The target is a STAS/SEC14 domain-containing protein from Salinivirgaceae.

Target sequence: MPQVYLNTAYCRIELDEDIKAVIIEWFGAPKSESFRSACLLVTKALKENGYSRVLTDNTNAVIFKREDQQWLNEVWLPEAEAAGYRASATIIKKDPFVRFAVDNIVKDRDNVKFLNQRFESREEARSWLKTLVL

Starting nanobody, numbered sequentially along the chain: QVQLVESGGGLVQSGDSLRLSCTASGRLSRFLFVGWYRQAPGKRRELVADIVLSGIILYADSVKGRFTISRDNTKDTVYLQMNSLKPEDTAVYYCNAWRRGGYANYWGKGTQVTVSS

Co-folded model of the target and the binder:
């Protein structure tokens, strides 16, 4: 049984021990407090388990608020990287607007080695994460 | 540094209730997460319940409906009310807190809960 950190109507967070990743799946559009609390729990899960990979499944998500995207990039991401976060696999639909919003989250790697890739399926995302040497 | 002191563990029978307490030496508002983990012999330490600074409460599926976490900010104390206890709940229960910024974390020494059939 995978270790589950969160299982609510808006979000599921669990471990994938085979690929050493934290898996987060969004459903709908949670309120900012719920969104941010779930993201903080991902960082906790990474640090507790010594994991560096996150798989984010946005298949059933809607576009997150701009303020939350900014918080994710400016506050959450630096803290997560300090906690060991190195690789992001993101599942998104073929919606250009959604792709643009996701692309704006990831920063250039000039001084930090961070790997980011987008996928249309969980299987492809898992396969890519499994190939990484971190 | 912050100290976390647990109390309330003990030996009880299946179906009984216990209430654990965890008192912090500093303000609870300094932490992103304050809650409880447990570890049974030969098993990994697992999250039981957490209170996020935002007020969101998180429970492990195995304890939902039986355990209730709460906090008293005036006493800097977190409680775990454990009802309908089962032998499977037998474990050392640890208070845990994760600091805002930097994600430093602190553990209590643990308190034993033993549930006999």
């Amino acid at each position: 049984m995978p270790q589950v950190y969160l299982n609510t109507a808006y979000c599921r967070i669990e471990l994938d021990e085979d690929i050493k990743a934290v898996i987060i799946e969004w459903f709908g559009a949670p309120k900012s407090e719920s969104f941010r609390s779930a993201c903080l729990l991902v960082t906790k899960a990474l640090k507790e388990n010594g994991y560096s990979r996150v798989l984010t499944d946005n298949t059933n998500a809607v576009i997150f608020k701009r303020e939350d995207q900014q918080w994710l990039n400016e506050v959450w991401l630096p803290e997560a990287e300090a906690a060991g976060y190195r690789a992001s696999a993101t599942i998104i639909k073929k919606d250009p607007f959604v792709r643009f919003a996701v692309d704006n989250i990831v920063k250039d790697r000039d001084n930090v080695k961070f790997l980011n890739q987008r996928f249309e399926s969980r299987e492809e995302a898992r396969s890519w994460l499994k190939t990484l040497v971190l | 540094q912050v100290q976390l002191v647990e109390s309330g563990g003990g030996l009880v029978q299946s179906g009984d209730s216990l209430r654990l307490s965890c008192t912090a030496s500093g303000r609870l508002s300094r932490f992103l997460f304050v809650g409880w983990y447990r570890q049974a012999p030969g098993k990994r330490r697992e999250l039981v319940a957490d209170i996020v600074l935002s007020g969101i409460i998180l429970y492990a599926d195995s304890v939902k409906g039986r355990f209730t976490i709460s906090r008293d900010n005036t006493k800097d104390t977190v409680y775990l009310q454990m009802n309908s206890l089962k032998p499977e709940d037998t474990a050392v229960y640890y208070c845990n807190a994760w600091r805002r910024g930097g994600y430093a974390n602190y553990w209590g020494k643990g308190t034993q809960v033993t549930v006999s059939s």

Every structure and binding outcome here is a computed prediction, not a laboratory measurement.

## Candidate 1: L58K

If we make L58K in the nanobody's CDR2, would you expect a stronger or weaker binder?

Result: Much weaker, by prediction. Leu58 rests against the target's Leu6 and Leu41, and with lysine the nanobody has no reliable placement. A charge is probably costly in this hydrophobic patch. The starting sequence remains our working design.

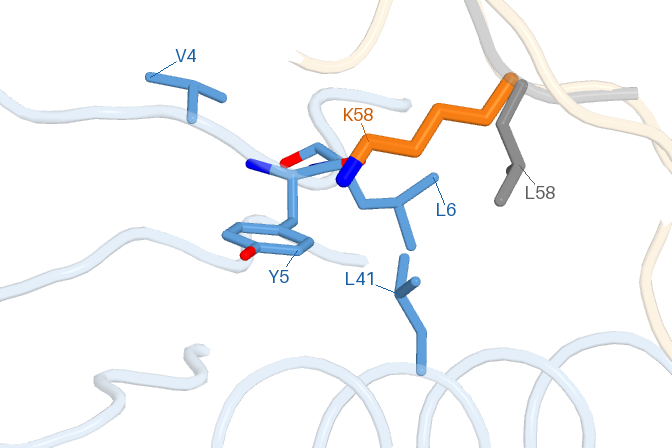
L58K overlaid on the earlier pose, with the old side chain gray, the new one orange, and target Val4, Tyr5, Leu6 and Leu41 blue. Here and below, any dashes link polar atoms that lie close in one sampled model; the description keeps to bonds found in a majority of the models.

## Candidate 2: V52G

Is binding preserved with V52G, also in CDR2?

Result: No, predicted binding falls sharply. Val52 only grazes the target's Ser37, yet the glycine variant yields no convincing complex. So light a contact hardly explains the loss; valine may instead support the loop's shape. Val52 stays.

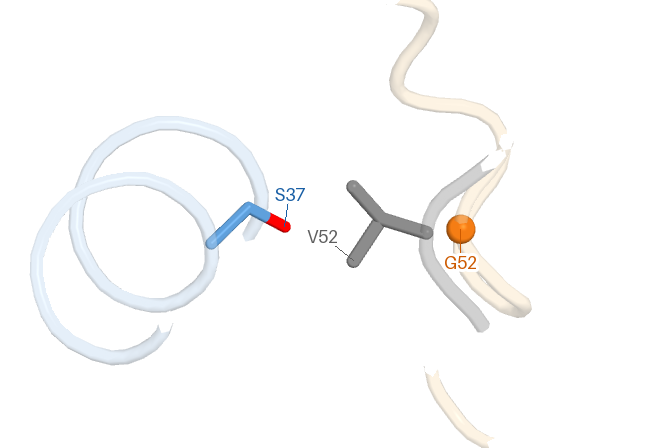
V52G laid onto the earlier pose, beside target Ser37.

## Candidate 3: I56S

Is the CDR2 substitution I56S likely to harm binding?

Result: Yes, it is predicted to be very harmful. Ile56 brushes the target's Tyr10, Ser34 and Ser37, whereas serine leaves the binding arrangement uncertain. A small polar group may give up useful nonpolar cover, so we retain isoleucine.

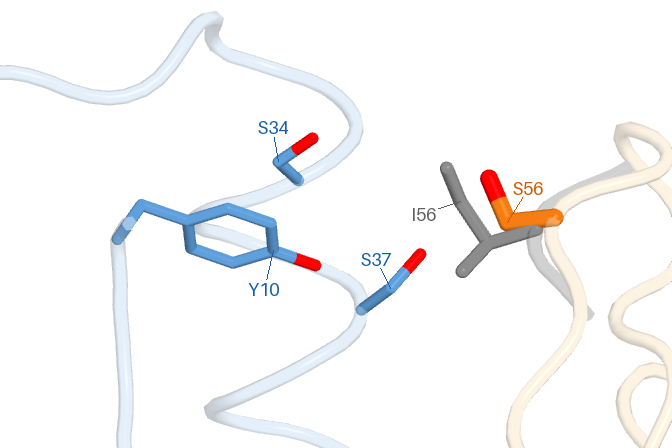
I56S overlaid on the earlier pose, with target Tyr10, Ser34 and Ser37.

## Candidate 4: S54F

What is the binding outcome of S54F in CDR2?

Result: A predicted reduction. Ser54 lies against the target's Glu33 and hydrogen-bonds to Ser37; with phenylalanine, no dependable pose emerges. The ring lacks serine's hydroxyl and may be too bulky for this polar spot. The working design is unchanged.

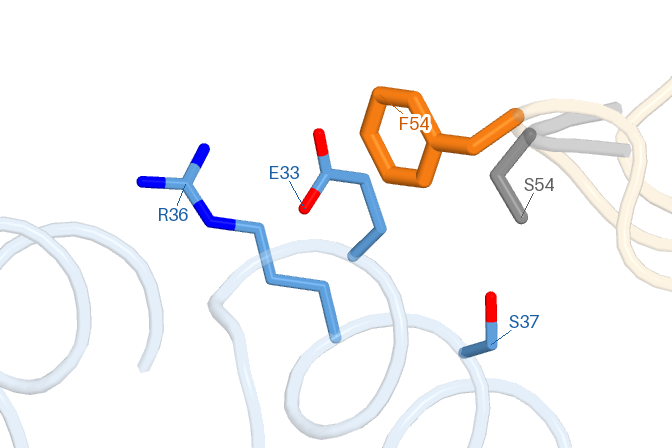
S54F near target Glu33, Arg36 and Ser37.

## Candidate 5: W98G

Would W98G, in CDR3, give a stronger or weaker binder?

Result: A far weaker one in the model. Trp98 lies against the target's helical residues Lys44, Lys47 and Glu48, and the glycine variant cannot be placed with confidence. These charged side chains have nonpolar stems that a ring can cover, and losing that cover plausibly hurts. We discard the substitution.

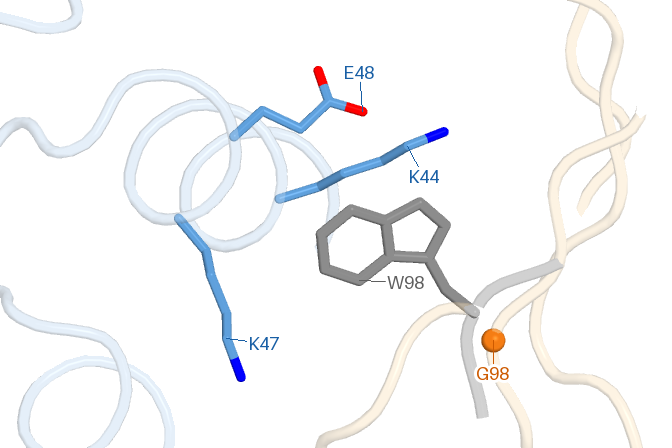
W98G superimposed on the earlier pose, with target Lys44, Lys47 and Glu48.

## Candidate 6: L53D

Does binding survive L53D in CDR2?

Result: It is predicted to survive and improve. Neither leucine nor aspartate makes a lasting contact with the target, so the contacts do not explain the gain. Aspartate may suit an exposed loop position better. L53D enters the working design.

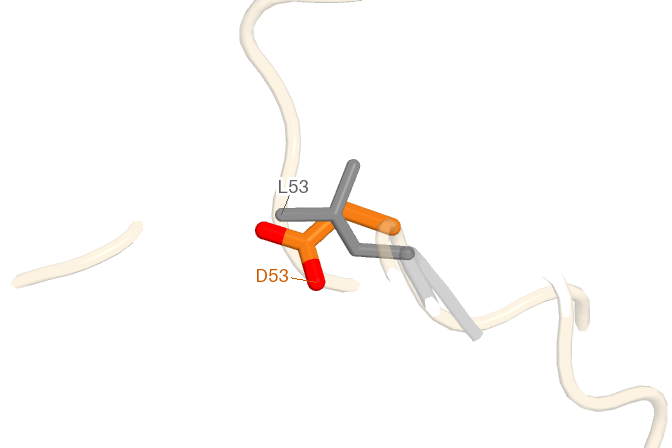
L53D, with no target residue near enough to draw.

## Candidate 7: F33V

Should we expect F33V, in CDR1, to hurt binding?

Result: Yes, the computed loss is large. Phe33 nestles against the target's Leu40, Leu41 and Lys44, while valine gives no trustworthy pose. Although hydrophobic, valine is probably too short to span that surface. We keep Phe33.

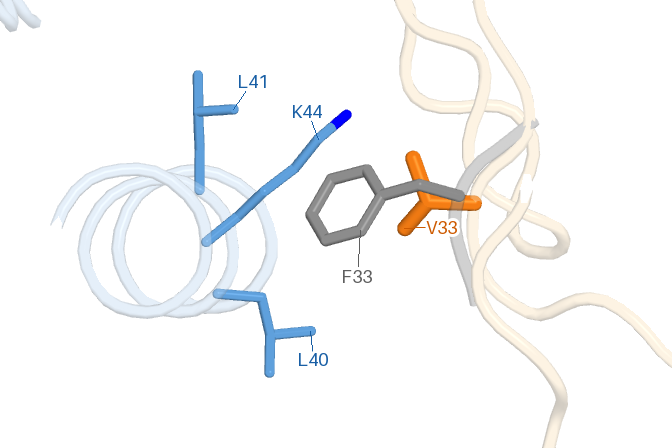
F33V laid onto the earlier pose, facing target Leu40, Leu41 and Lys44.

## Candidate 8: N96Y

What does N96Y, at the base of CDR3, do to binding?

Result: A steep predicted reduction. Asn96 just reaches the target's Lys44, and with tyrosine the complex is no longer well defined. There may be no room here for a large ring, so asparagine stays.

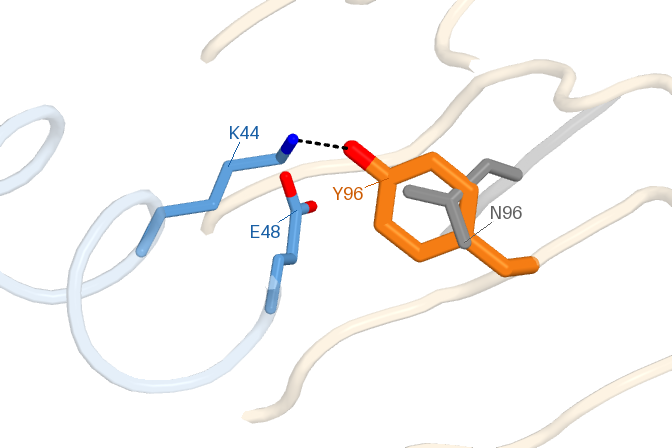
N96Y beside target Lys44 and Glu48.

## Candidate 9: I56V

Back in CDR2, would you call I56V stronger or weaker?

Result: Stronger, according to the prediction. In the working design, Ile56 now sits against the target's Glu33 and Ser37, and valine does the same, so the contacts leave the gain unexplained. Given the serine result, the site may favor a branched nonpolar group, with the smaller one fitting better. We carry I56V forward alongside L53D.

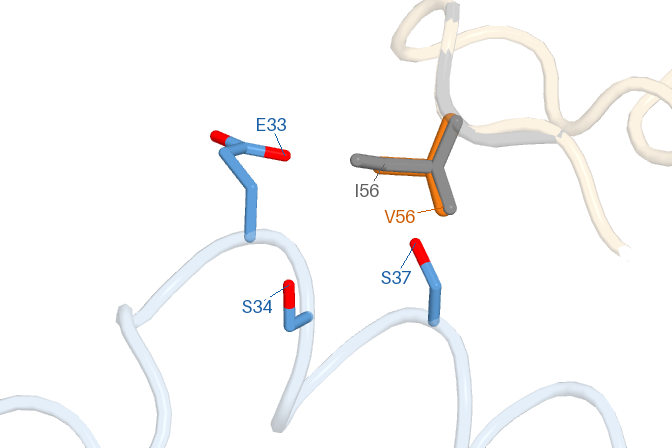
I56V with target Glu33, Ser34 and Ser37.

## Candidate 10: F33I

Is binding preserved when CDR1 carries F33I?

Result: No, it is predicted to drop greatly. Phe33 meets the target's Leu40, Leu41 and Lys44, but isoleucine, like valine, leaves no credible pose. Hydrophobicity alone seems insufficient; the ring's reach or flat shape probably matters. Phe33 remains.

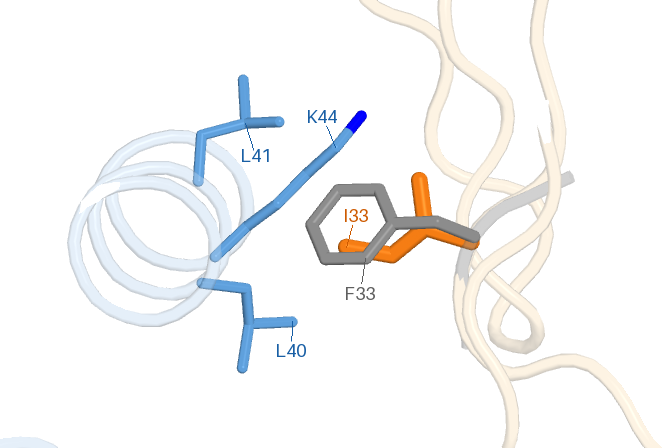
F33I facing target Leu40, Leu41 and Lys44.

## Candidate 11: D50S

Is D50S, at the start of CDR2, likely to be harmful?

Result: Yes, severely so in the prediction. Asp50 forms a salt bridge with the target's Lys44, and the serine variant finds no reliable position. In this arrangement the lysine may depend on a neighboring negative charge, which serine cannot supply. We retain Asp50.

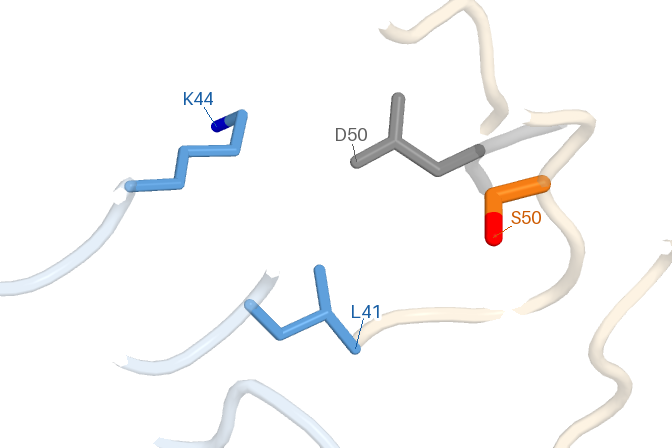
D50S near target Leu41 and Lys44.

## Candidate 12: W98Y

What binding outcome would you expect from W98Y in CDR3?

Result: A large predicted improvement. Where Trp98 touches the target's Lys44, Lys47 and Glu48, Tyr98 keeps only Lys44, and the nanobody shifts. In its framework, Tyr37 gains packing against target Pro2, while Arg44 gains packing and a hydrogen bond with target Gln3. Tyr37 gives up its packing and hydrogen bond with target Glu48, and Asp50 loses its salt bridge to target Lys44.

A smaller ring may preserve the cover that glycine removes while letting the framework settle against the target's N-terminus. W98Y joins the working design.

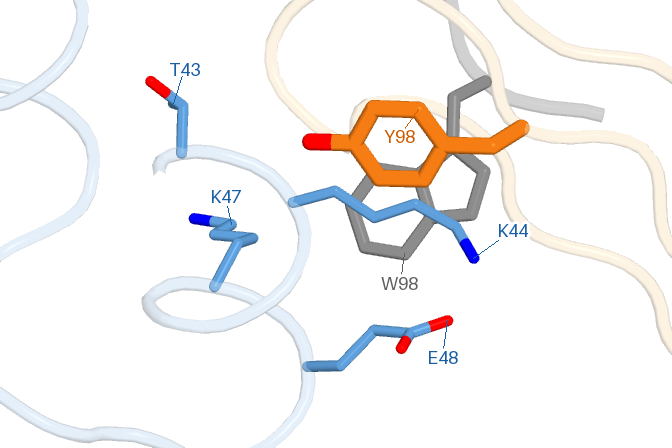
W98Y among target Thr43, Lys44, Lys47 and Glu48.

## Candidate 13: L32I

If we make L32I in CDR1, is the binder stronger or weaker?

Result: Much weaker, as modelled. Both side chains contact the target's Leu40, but the framework's Tyr37 and Arg45 come away from target Pro2, and Arg44 loses its hydrogen bond to target Gln3. The binder's Arg100 gains packing against target Glu79, apparently too little to compensate. Branching nearer the backbone may tilt the nanobody, and we keep leucine.

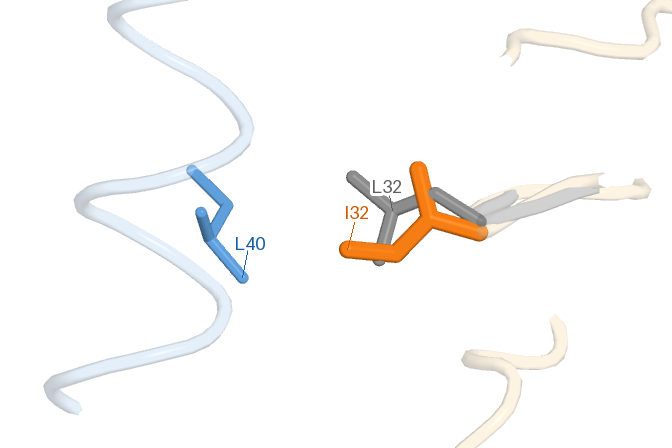
L32I beside target Leu40.

## Candidate 14: D50T

Does the CDR2 variant D50T retain binding?

Result: Yes, predicted binding is essentially preserved. Asp50 now only skims the target's Leu41, and threonine has no persistent contact. A hydrogen bond from framework Trp107 to target Glu48 also disappears. The contrast with D50S may arise because the salt bridge is already gone, although the replacement residue differs too. With no gain, Asp50 stays.

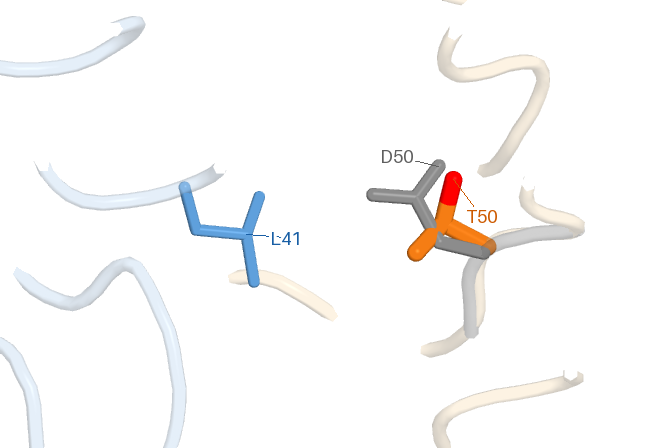
D50T near target Leu41.

## Candidate 15: F33I with Tyr98 present

Is F33I likely to harm binding now that the pose has shifted?

Result: Yes, the predicted harm is again large. Phe33 still engages the target's Leu40, Leu41 and Lys44, and isoleucine again produces no convincing complex. The ring appears important in both arrangements, so it remains.

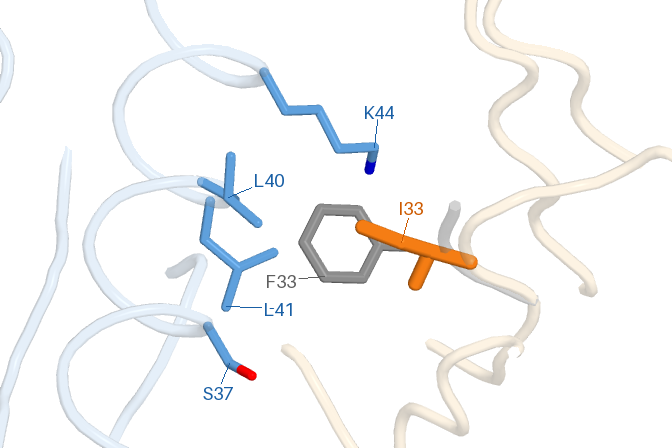
F33I overlaid on the earlier pose, with target Ser37, Leu40, Leu41 and Lys44.

## Candidate 16: R100G

What happens to binding with R100G in CDR3?

Result: A major computed reduction. Arg100 forms a salt bridge with the target's Glu79, while glycine has no stable contact. Losing the charge pair is a likely cause, perhaps along with a looser loop. The working design keeps arginine.

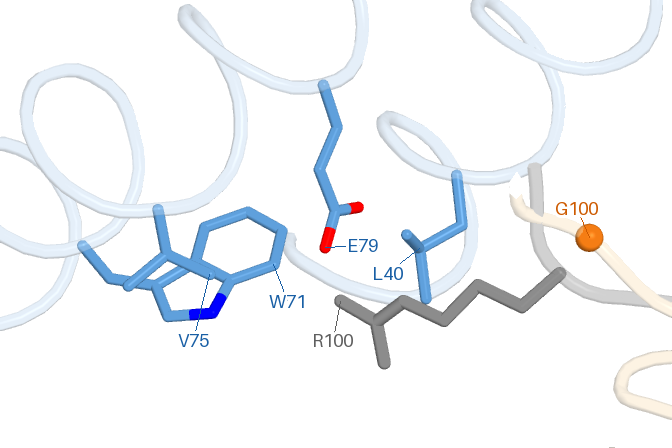
R100G with target Leu40, Trp71, Val75 and Glu79.

## Candidate 17: R100K

Would R100K, at the same position, make a stronger or weaker binder?

Result: Far weaker, by prediction. Lysine keeps the charge but holds neither the salt bridge to target Glu79 nor any other steady contact. The binder's Tyr103 gains packing against target Lys47, but framework hydrogen bonds vanish: Arg44 to target Gln3, Arg45 to target Val4 through their backbones, and Trp107 to target Glu48. Arginine's longer reach and broad guanidinium group seem to matter, and it stays.

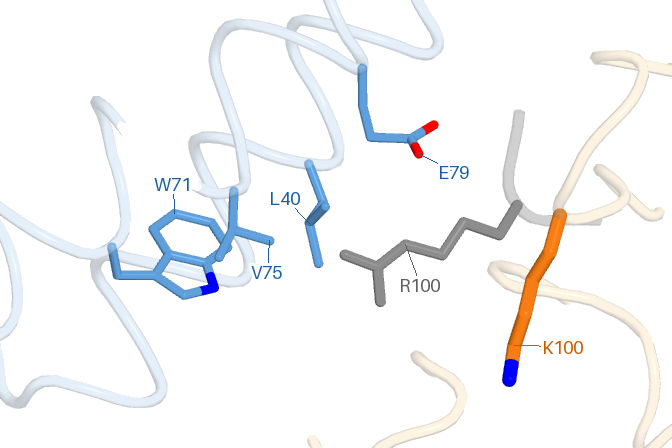
R100K with target Leu40, Trp71, Val75 and Glu79.

## What this target wants

The best design carries L53D, I56V and W98Y, and is predicted to bind far better than the start, with a confidently modelled interface.

Final sequence: QVQLVESGGGLVQSGDSLRLSCTASGRLSRFLFVGWYRQAPGKRRELVADIVDSGVILYADSVKGRFTISRDNTKDTVYLQMNSLKPEDTAVYYCNAYRRGGYANYWGKGTQVTVSS

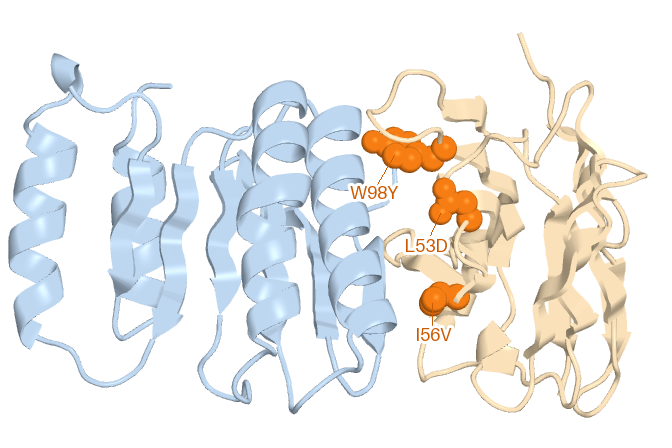
The final complex, with the target pale blue, the binder pale orange and the side chains changed by L53D, I56V and W98Y as orange spheres.

The predictions favor closely fitted hydrophobic side chains over the target's leucines: binder Leu32 on Leu40, Phe33 across Leu40 and Leu41, and Leu58 on Leu6. Around target Lys44, they favor packing from Phe33 and Tyr98, with hydrogen bonds from Tyr37 and Asn96. Target Glu79 is best met by arginine at binder position 100. In CDR2, the preferences are valine at 52 and 56, aspartate at 53 and a small polar serine at 54.

The framework also carries much of the modelled interface. Its Arg45, Leu47 and Asp61 form backbone hydrogen bonds along the target's N-terminal stretch, at Gln3, Val4 and Asn7, while Tyr37 and Trp107 cover target Pro2 and Arg44 holds target Gln3.

The predictions disfavor lysine at binder position 58, bulky rings at 54 or 96, serine at 56, and glycine at 52, 98 or 100. They also caution against seemingly mild swaps such as L32I, F33I and R100K, since shape appears to count here as much as chemical class. Position 50 tolerates threonine in the final pose, so judge each position by its current contacts.